# Shaping a minibinder for a DUF6455 surface

The surface that the binder covers is mostly helical, with aromatic and aliphatic side chains set among polar and charged ones. It belongs to a DUF6455 domain-containing protein from Rhodobacterales, and the binder is a helical miniprotein of 87 residues. All structures and binding outcomes described here are computed, not measured.

Target sequence: MSDLDMPTQPNLVLGPENDHYWLVQRMAKATGIDLVRAANTDILTQQDWAGIVTHCRGCTWSDGCGRWLDQPDDAQRDLPKPCINRKRLAEIKAELEEL

Starting binder sequence: MSLEEIKELAKEVLRELKRRRDEEALREILRYVFMNGFRNAADDEIRKFMESPENDEDAIDDLAEFLVLQPKDAKELAEVLKRIKNQ

A model of the two together, with the target as the first chain:
């Protein structure tokens, strides 16, 4: 069944899109990835950012992600294996470490 | 201005708007995000930000980061931030 891949929604996608912007931002912070620095140095383009958020919206682990993120955070953690963006975020982190 | 410098300006402005409880100025800033279609999220973001403790630097940092990651033209965000700072 095709879903709404939205579709492709060229317009507003209420609620869920905003939640996934925040989830990715929280994931990056918890795992030591400075997204603003990545954007400022062109390691993270706007197209990359949009793609990361779109992938996060397709993730079936969103409830687990929220619980993982809610854990007490004494130290920077490794990217969790269930994160649909794990590979791309790891690449961004590695590129930031090369600066 | 680099994105990092714009983020720091955003934190300065957000800290002041939170202290003054100036929801209208915050809405004006968030308008740049919602020119990309996140209108309902603006109301939620304003409420969350104003409800957090006044000295919650994590909330300020998180919202500032959110702002600078959304608009493609961060110079426009910077101009809005400067104008609000000078009010």
């Amino acid at each position: 069944m095709s879903d709404l891949d939205m579709p492709t929604q060229p317009n507003l996608v209420l609620g869920p899109e905003n939640d996934h912007y925040w989830l990715v931002q929280r994931m990056a912070k918890a795992t030591g990835i400075d997204l603003v620095r990545a954007a400022n140095t062109d390691i993270l383009t706007q197209q990359d950012w949009a793609g990361i958020v779109t992938h996060c919206r397709g993730c079936t682990w969103s409830d687990g992600c929220g619980r993982w993120l809610d854990q007490p955070d004494d130290a920077q953690r490794d990217l969790p294996k269930p994160c649909i963006n794990r590979k791309r975020l790891a690449e961004i982190k590695a590129e930031l470490e090369e600066l | 201005m680099s994105l990092e410098e714009i983020k720091e300006l955003a934190k300065e402005v957000l800290r002041e708007l939170k202290r003054r409880r100036d929801e209208e100025a915050l809405r004006e800033i968030l308008r740049y995000v919602f020119m990309n279609g996140f209108r309902n999220a603006a109301d939620d973001e304003i409420r969350k930000f104003m409800e957090s403790p006044e000295n919650d630097e994590d909330a300020i940092d998180d919202l500032a980061e959110f702002l600078v990651l959304q608009p493609k033209d961060a110079k426009e965000l910077a101009e809005v931030l400067k104008r609000i700072k000078n009010q």

In the starting model, binder helix 5 lies across the target's Tyr21, Trp22, Gln25 and Lys29 and reaches its Leu35, Val36 and Trp49. Helix 1 meets target Val36, Ala39 and Asn40, while helices 3 and 4 touch target Glu17 and Trp22, respectively. Each step makes one or more replacements in the incumbent, the best binder so far, and compares the variant with it.

## Helix 5 and its neighbors

Step 1 puts glutamine in place of Asp58, in helix 5. Predicted recognition of the target is intact. Both side chains only graze target Lys29, so the negative charge seems to contribute little in this setting. The starting design remains the incumbent.

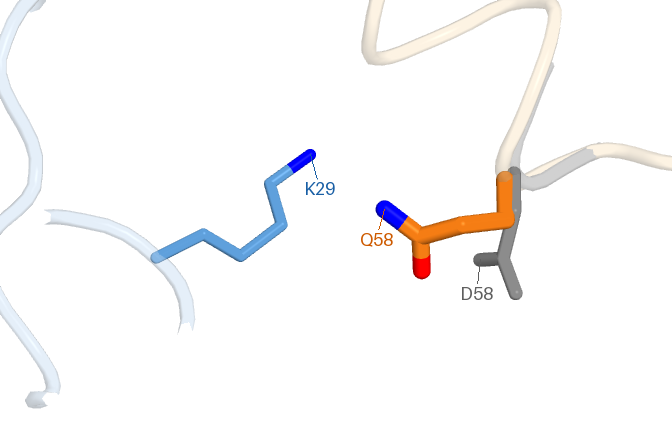
Glutamine (orange) in place of binder Asp58 (gray), with target Lys29 in blue. Here and below, any dashes link polar atoms that lie close in one sampled model; a bond that most other predictions lack is treated as absent in the text.

Step 2 puts tyrosine in place of Phe66, also in helix 5. The variant's predicted affinity is far lower than the incumbent's. Phenylalanine rests against target Tyr21 and Trp22, whereas the tyrosine variant cannot be placed reliably on the target. Tyrosine differs only by a hydroxyl group, which suggests that this aromatic patch has little room or tolerance for a polar tip on the ring. Phe66 stays.

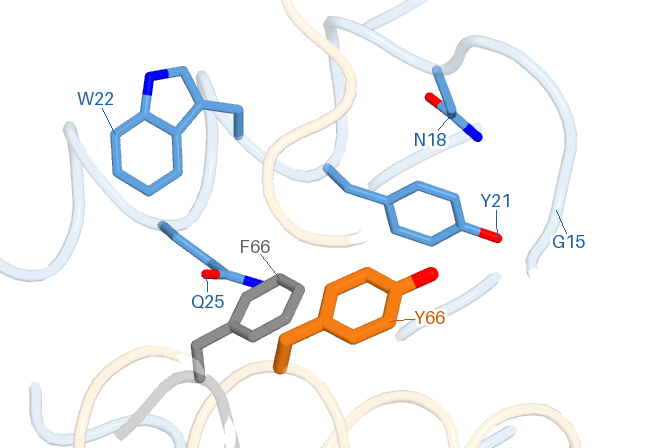
Tyrosine in place of binder Phe66, with target Gly15, Asn18, Tyr21, Trp22 and Gln25.

Step 3 combines leucine in place of Glu4, in helix 1, with isoleucine in place of Gly37, in helix 3. The computed verdict is that the pair stabilizes binding. Glu4 only skims target Val36, Arg37 and Asn40, but Leu4 settles against that valine and asparagine. Binder position 37 has no lasting target contact before or after. Better nonpolar packing at position 4 is a plausible cause, although replacing a flexible glycine could also steady helix 3, and the effects cannot be separated. Both replacements enter the incumbent.

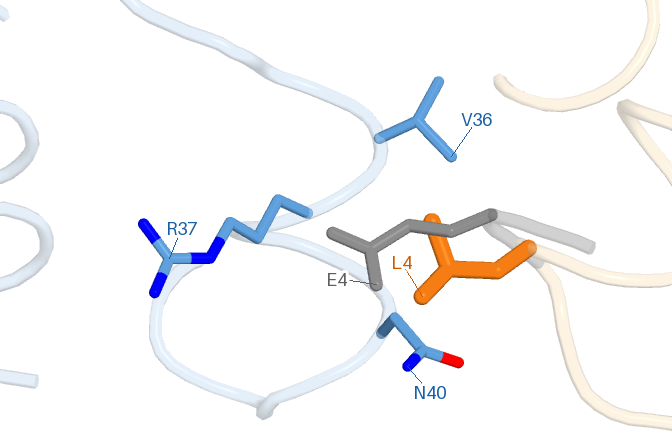
Leucine in place of binder Glu4, with target Val36, Arg37 and Asn40.

## The end of helix 5

Step 4 pairs glutamine in place of Leu69, in helix 5, with aspartate in place of Pro71, in the following loop. The predicted effect on binding is strongly unfavorable. In the incumbent, Leu69 nestles against target Leu35, Val36 and Trp49, with a backbone hydrogen bond to the tryptophan, and Pro71 leans on target Tyr21. The variant has no dependable bound arrangement. Both replacements bring polar groups to largely nonpolar contacts, so either could be responsible, and neither is kept.

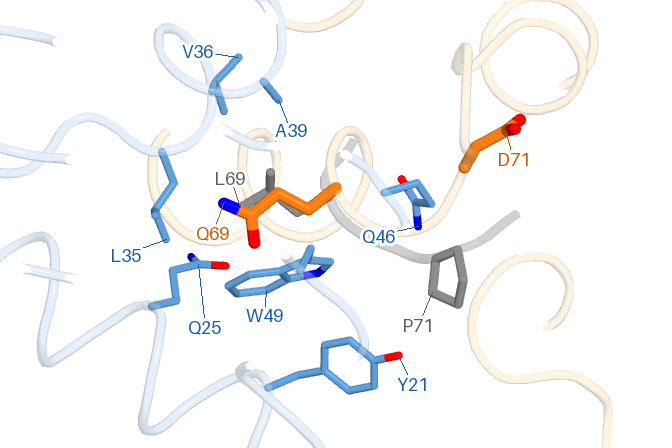
Glutamine in place of binder Leu69 and aspartate in place of Pro71, overlaid on the earlier design's pose, with target residues including Tyr21, Leu35, Val36 and Trp49.

Step 5 puts methionine in place of Phe66. In this variant, modelled recognition of the target is essentially unchanged. Methionine preserves the packing against target Tyr21 and Trp22 and the backbone hydrogen bond to target Gln25, against which it also packs. Elsewhere, binder Ile37 takes over from Phe34 at target Asn18, and binder Pro71 leaves target Tyr21. A flexible nonpolar chain can apparently stand in for the ring, but with no clear gain the incumbent keeps Phe66.

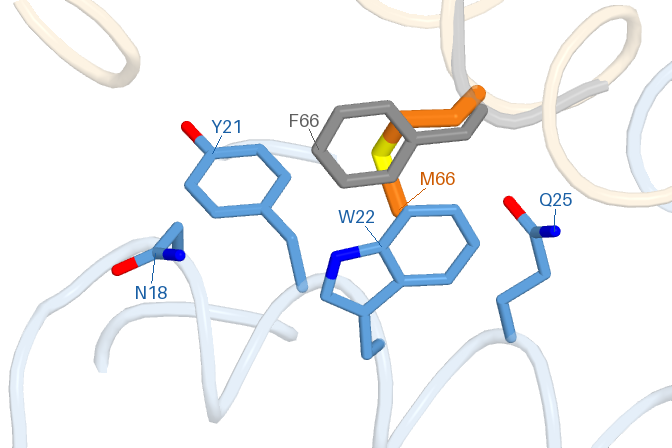
Methionine in place of binder Phe66, with target Asn18, Tyr21, Trp22 and Gln25.

Step 6 combines leucine in place of Arg39, in helix 3, with histidine in place of Phe66. Compared with the incumbent, the variant has a lower expected affinity. Binder position 39 makes no consistent target contact in either form. Histidine retains the contacts of phenylalanine and adds hydrogen bonds to target Asn18 and Gln25, while binder Asp62 comes against target Trp22. The new bonds may not repay the cost of stripping water from a polar ring, though an indirect effect of Leu39 is also possible. Both replacements are dropped.

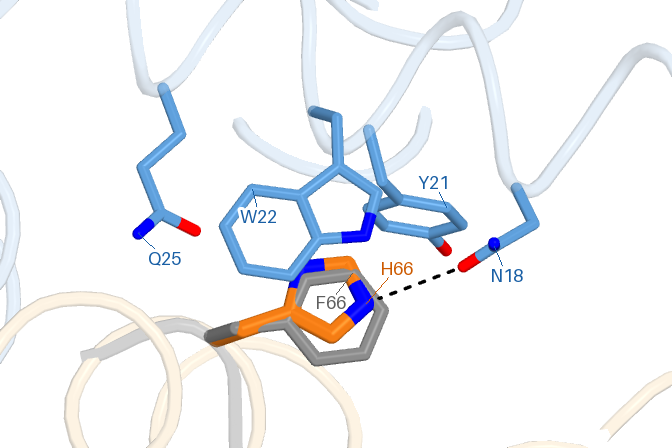
Histidine in place of binder Phe66, with target Asn18, Tyr21, Trp22 and Gln25.

Step 7 puts histidine in place of Asn36, in helix 3, and valine in place of Leu69. Together they are predicted to destabilize binding. Valine still reaches target Leu35, Val36 and Trp49, but the backbone hydrogen bond to the tryptophan disappears, and binder Gln70 bonds to it instead. His36 gives up the asparagine's contact with target Asn11, and binder Phe34 parts from target Asn18. Valine, shorter and less suited to a helix, may fit less snugly, but the loss at binder position 36 could matter as well. The incumbent stands.

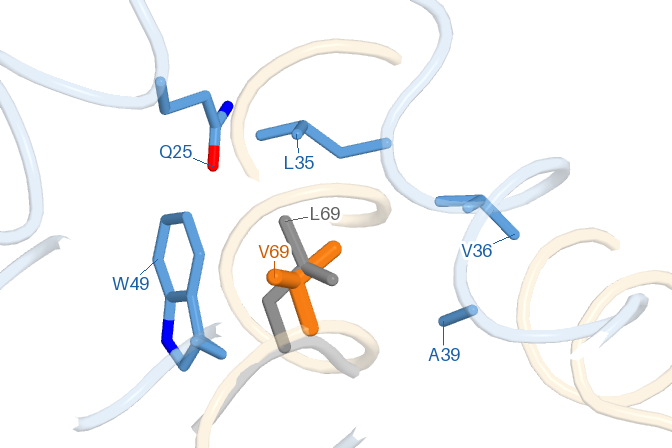
Valine in place of binder Leu69, with target Gln25, Leu35, Val36, Ala39 and Trp49.

## The helix 1 edge and the aromatic patch

Step 8 puts serine in place of Leu3, in helix 1. Its computed effect on binding is unfavorable. Leucine lies against target Ala39 and Asn40. Serine keeps both the packing and the backbone hydrogen bond with the asparagine but no longer reaches the alanine, so the missing nonpolar bulk is the likely cause. Leu3 is retained.

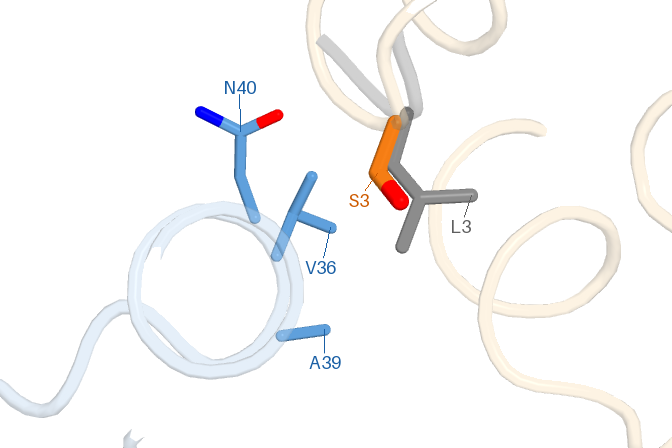
Serine in place of binder Leu3, with target Val36, Ala39 and Asn40.

Step 9 puts glutamate in place of Phe66. Predicted recognition of the target is far poorer, and the modelling yields no trustworthy complex. Taking the ring's place against target Tyr21 and Trp22 would probably mean partly burying an unpaired charge. This agrees with the other variants at position 66, among which only nonpolar methionine holds its ground. The replacement is set aside.

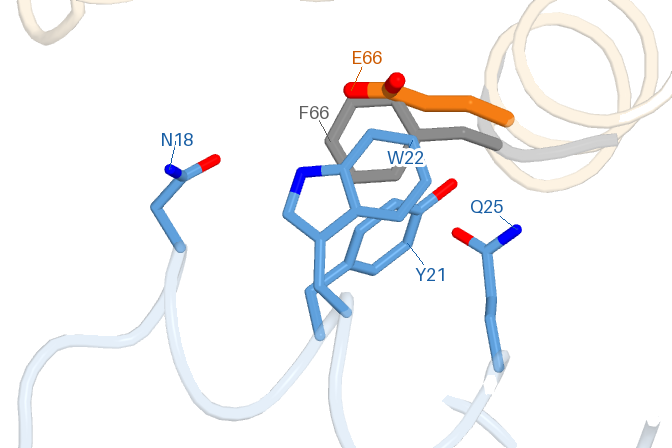
Glutamate in place of binder Phe66, with target Asn18, Tyr21, Trp22 and Gln25.

Step 10 pairs lysine in place of Glu45, in helix 4, with tyrosine in place of Leu69. Modelled affinity falls far below the incumbent's. Glu45 both lies against target Trp22 and hydrogen-bonds to it, and Leu69 occupies the patch around target Trp49; where the variant would sit is uncertain. A lysine side chain cannot accept a hydrogen bond from the indole as glutamate can, and tyrosine may be too bulky for the leucine's site. Either could explain the result, and neither is carried forward.

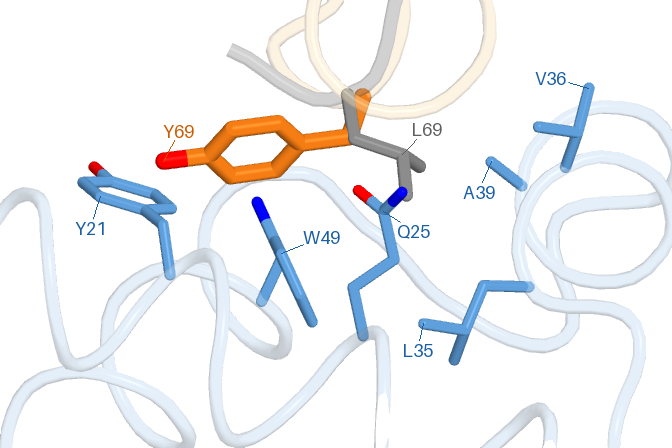
Tyrosine in place of binder Leu69, overlaid on the earlier design's pose, with target residues including Leu35, Val36 and Trp49.

Step 11 puts leucine in place of Glu45. The computed verdict is that it destabilizes binding. Leucine still touches target Trp22, but the hydrogen bond is gone, and a new contact between binder Leu69 and target Gln25 does not compensate. The tryptophan thus appears to favor a hydrogen-bond acceptor at binder position 45, as well as a nonpolar neighbor at position 66. Glu45 stays.

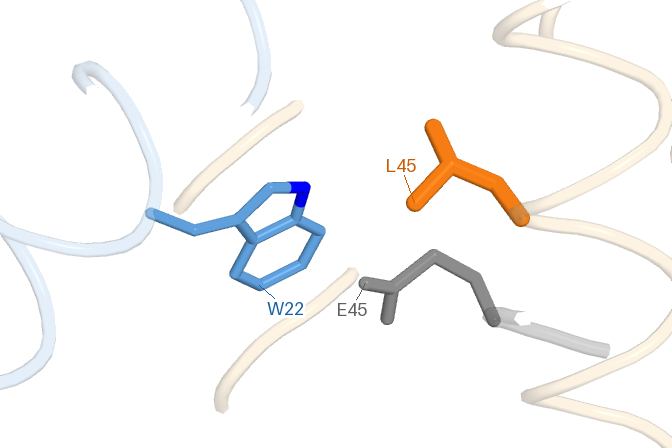
Leucine in place of binder Glu45, with target Trp22.

## The loops and the flanking helices

Step 12 puts lysine in place of Phe34, in the loop before helix 3. The predicted effect on binding is favorable. Phenylalanine rests on target Asn18, which lysine merely brushes, so the contacts do not explain the gain. A charged side chain may simply suit this loop better than a large nonpolar one. Lys34 joins the incumbent.

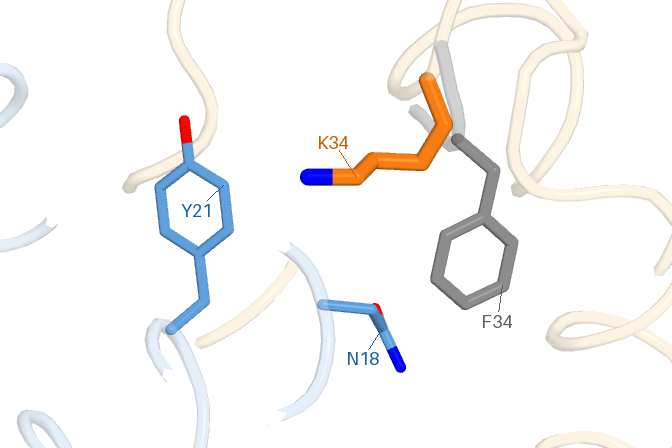
Lysine in place of binder Phe34, with target Asn18 and Tyr21.

Step 13 combines threonine in place of Leu3 with methionine in place of Glu65, in helix 5. The variant is expected to recognize the target far less well. In the incumbent, Leu3 covers target Ala39 and Asn40, while Glu65 lies along target Gln25 and Val36, near the like charge of target Asp34. Although methionine would remove that repulsion, no reliable complex emerges. The serine variant of step 8 suggests that losing Leu3 contributes, but the share due to Met65 is unknown. Both replacements are discarded.

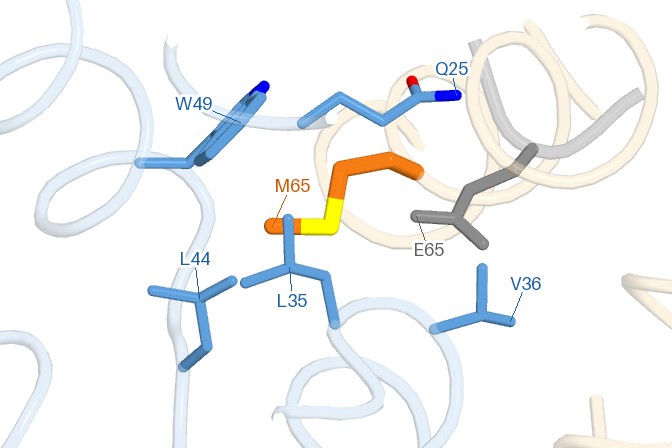
Methionine in place of binder Glu65, overlaid on the earlier design's pose, with target Gln25, Leu35, Val36, Leu44 and Trp49.

Step 14 puts methionine in place of Phe66 and alanine in place of Pro71. Predicted affinity is higher than the incumbent's. Phe66, in the Lys34 background, packs against target Trp22 and has a backbone hydrogen bond to target Gln25. Methionine lacks that bond but spans target Tyr21 and Trp22, while Ala71 gives up the proline's contact with the tyrosine. Binder Leu4, Met35 and Ile37 gain contacts with target Arg37, Glu17 and Asn18, respectively, and binder Leu63 leaves target Trp22.

Methionine alone is neutral in step 5, so the gain may come from Ala71, from the combination, or from the presence of Lys34. Perhaps removing the rigid proline lets the interface settle differently. Both replacements enter the incumbent.

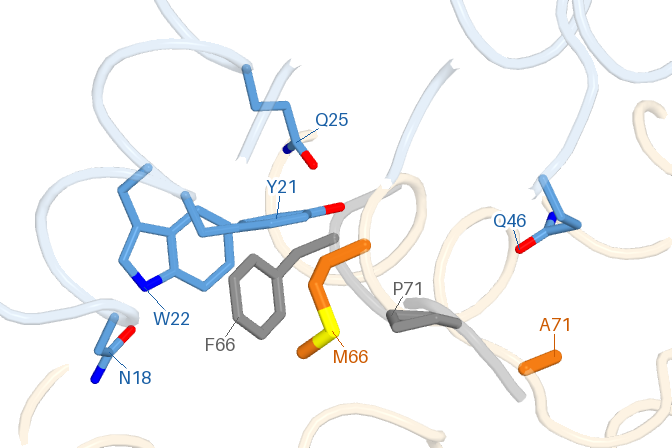
Methionine in place of binder Phe66 and alanine in place of Pro71, with target Asn18, Tyr21, Trp22, Gln25 and Gln46.

Step 15 pairs valine in place of Leu3 with lysine in place of Leu4. The pair is predicted to destabilize binding severely. The leucines together cover target Val36, Arg37, Ala39 and Asn40, whereas their successors hardly reach this surface, and the backbone hydrogen bond to target Asn40 is lost. The binder shifts, separating its Met35, Ile37 and Phe38 from target Glu17, Asn18 and Tyr21, respectively. These distant losses suggest that helix 1 helps hold the whole binder in position. Both leucines stay.

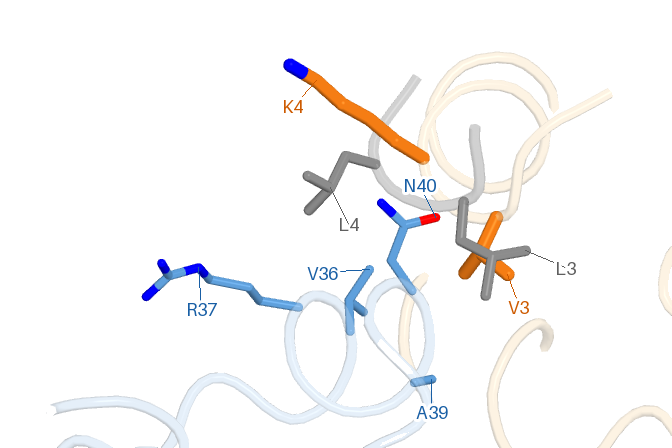
Valine in place of binder Leu3 and lysine in place of Leu4, with target Val36, Arg37, Ala39 and Asn40.

Step 16 puts phenylalanine in place of Met35, in the loop before helix 3. Its computed effect on binding is about nil. Methionine lies against target Glu17 and Tyr21, while phenylalanine only grazes target Asn18. Binder Phe38 also loses touch with target Asn18 and Tyr21, but binder Glu65 is no longer close to target Asp34. Reduced repulsion may offset the lost packing. The incumbent keeps Met35.

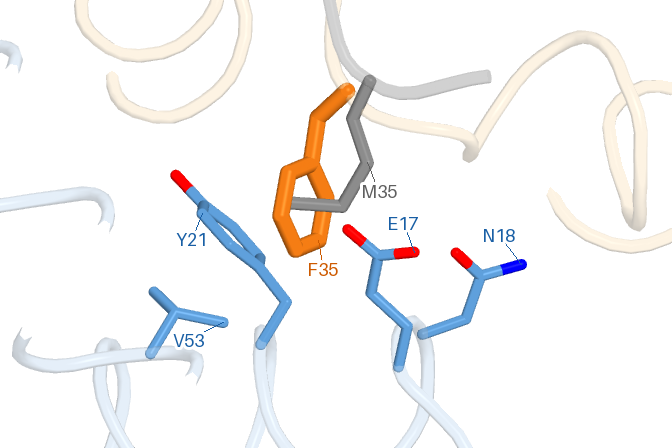
Phenylalanine in place of binder Met35, with target Glu17, Asn18, Tyr21 and Val53.

## The whole interface

The best design overall is the incumbent from step 14, which carries Leu4, Lys34, Ile37, Met66 and Ala71. Its predicted binding is far better than that of the starting design, and its interface is modelled with confidence.

Final binder sequence: MSLLEIKELAKEVLRELKRRRDEEALREILRYVKMNIFRNAADDEIRKFMESPENDEDAIDDLAEMLVLQAKDAKELAEVLKRIKNQ

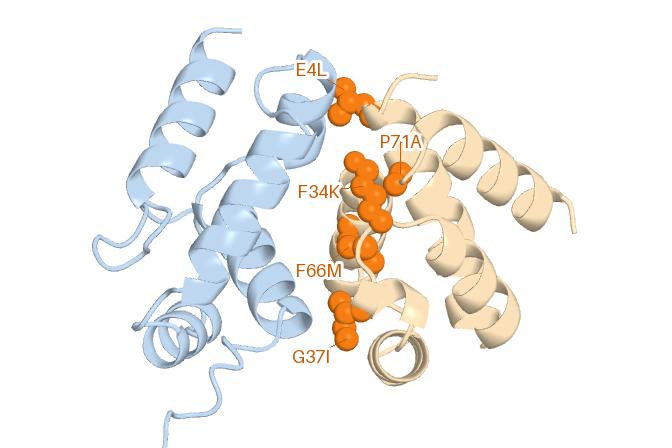
The final complex, with the target in pale blue, the binder in pale orange and the side chains that differ from the start as orange spheres.

The predictions favor nonpolar side chains at the main packing sites. Leucines at binder positions 3 and 4 cover the target helix around Val36 and Asn40, methionine or phenylalanine at position 66 meets target Tyr21 and Trp22, and leucine at position 69 fits against target Leu35, Val36 and Trp49. The evidence is firmest for positions 3 and 66, since positions 4 and 69 change only alongside others.

Among polar residues, the predictions favor glutamate at binder position 45, which hydrogen-bonds to target Trp22 and, in the final model, Asn18. They also prefer lysine to phenylalanine at position 34, where it ultimately hydrogen-bonds to target Gln46. Binder Asp58, Asp61 and Asp62 form salt bridges with target Lys29 in that model, although position 58 accepts glutamine in the starting design.

The predictions argue against polar or charged groups at binder position 66, short side chains at position 3 and loss of the hydrogen-bond acceptor at position 45. With less certainty, they also disfavor a charge at position 4 and a smaller, bulkier or polar substitute for Leu69.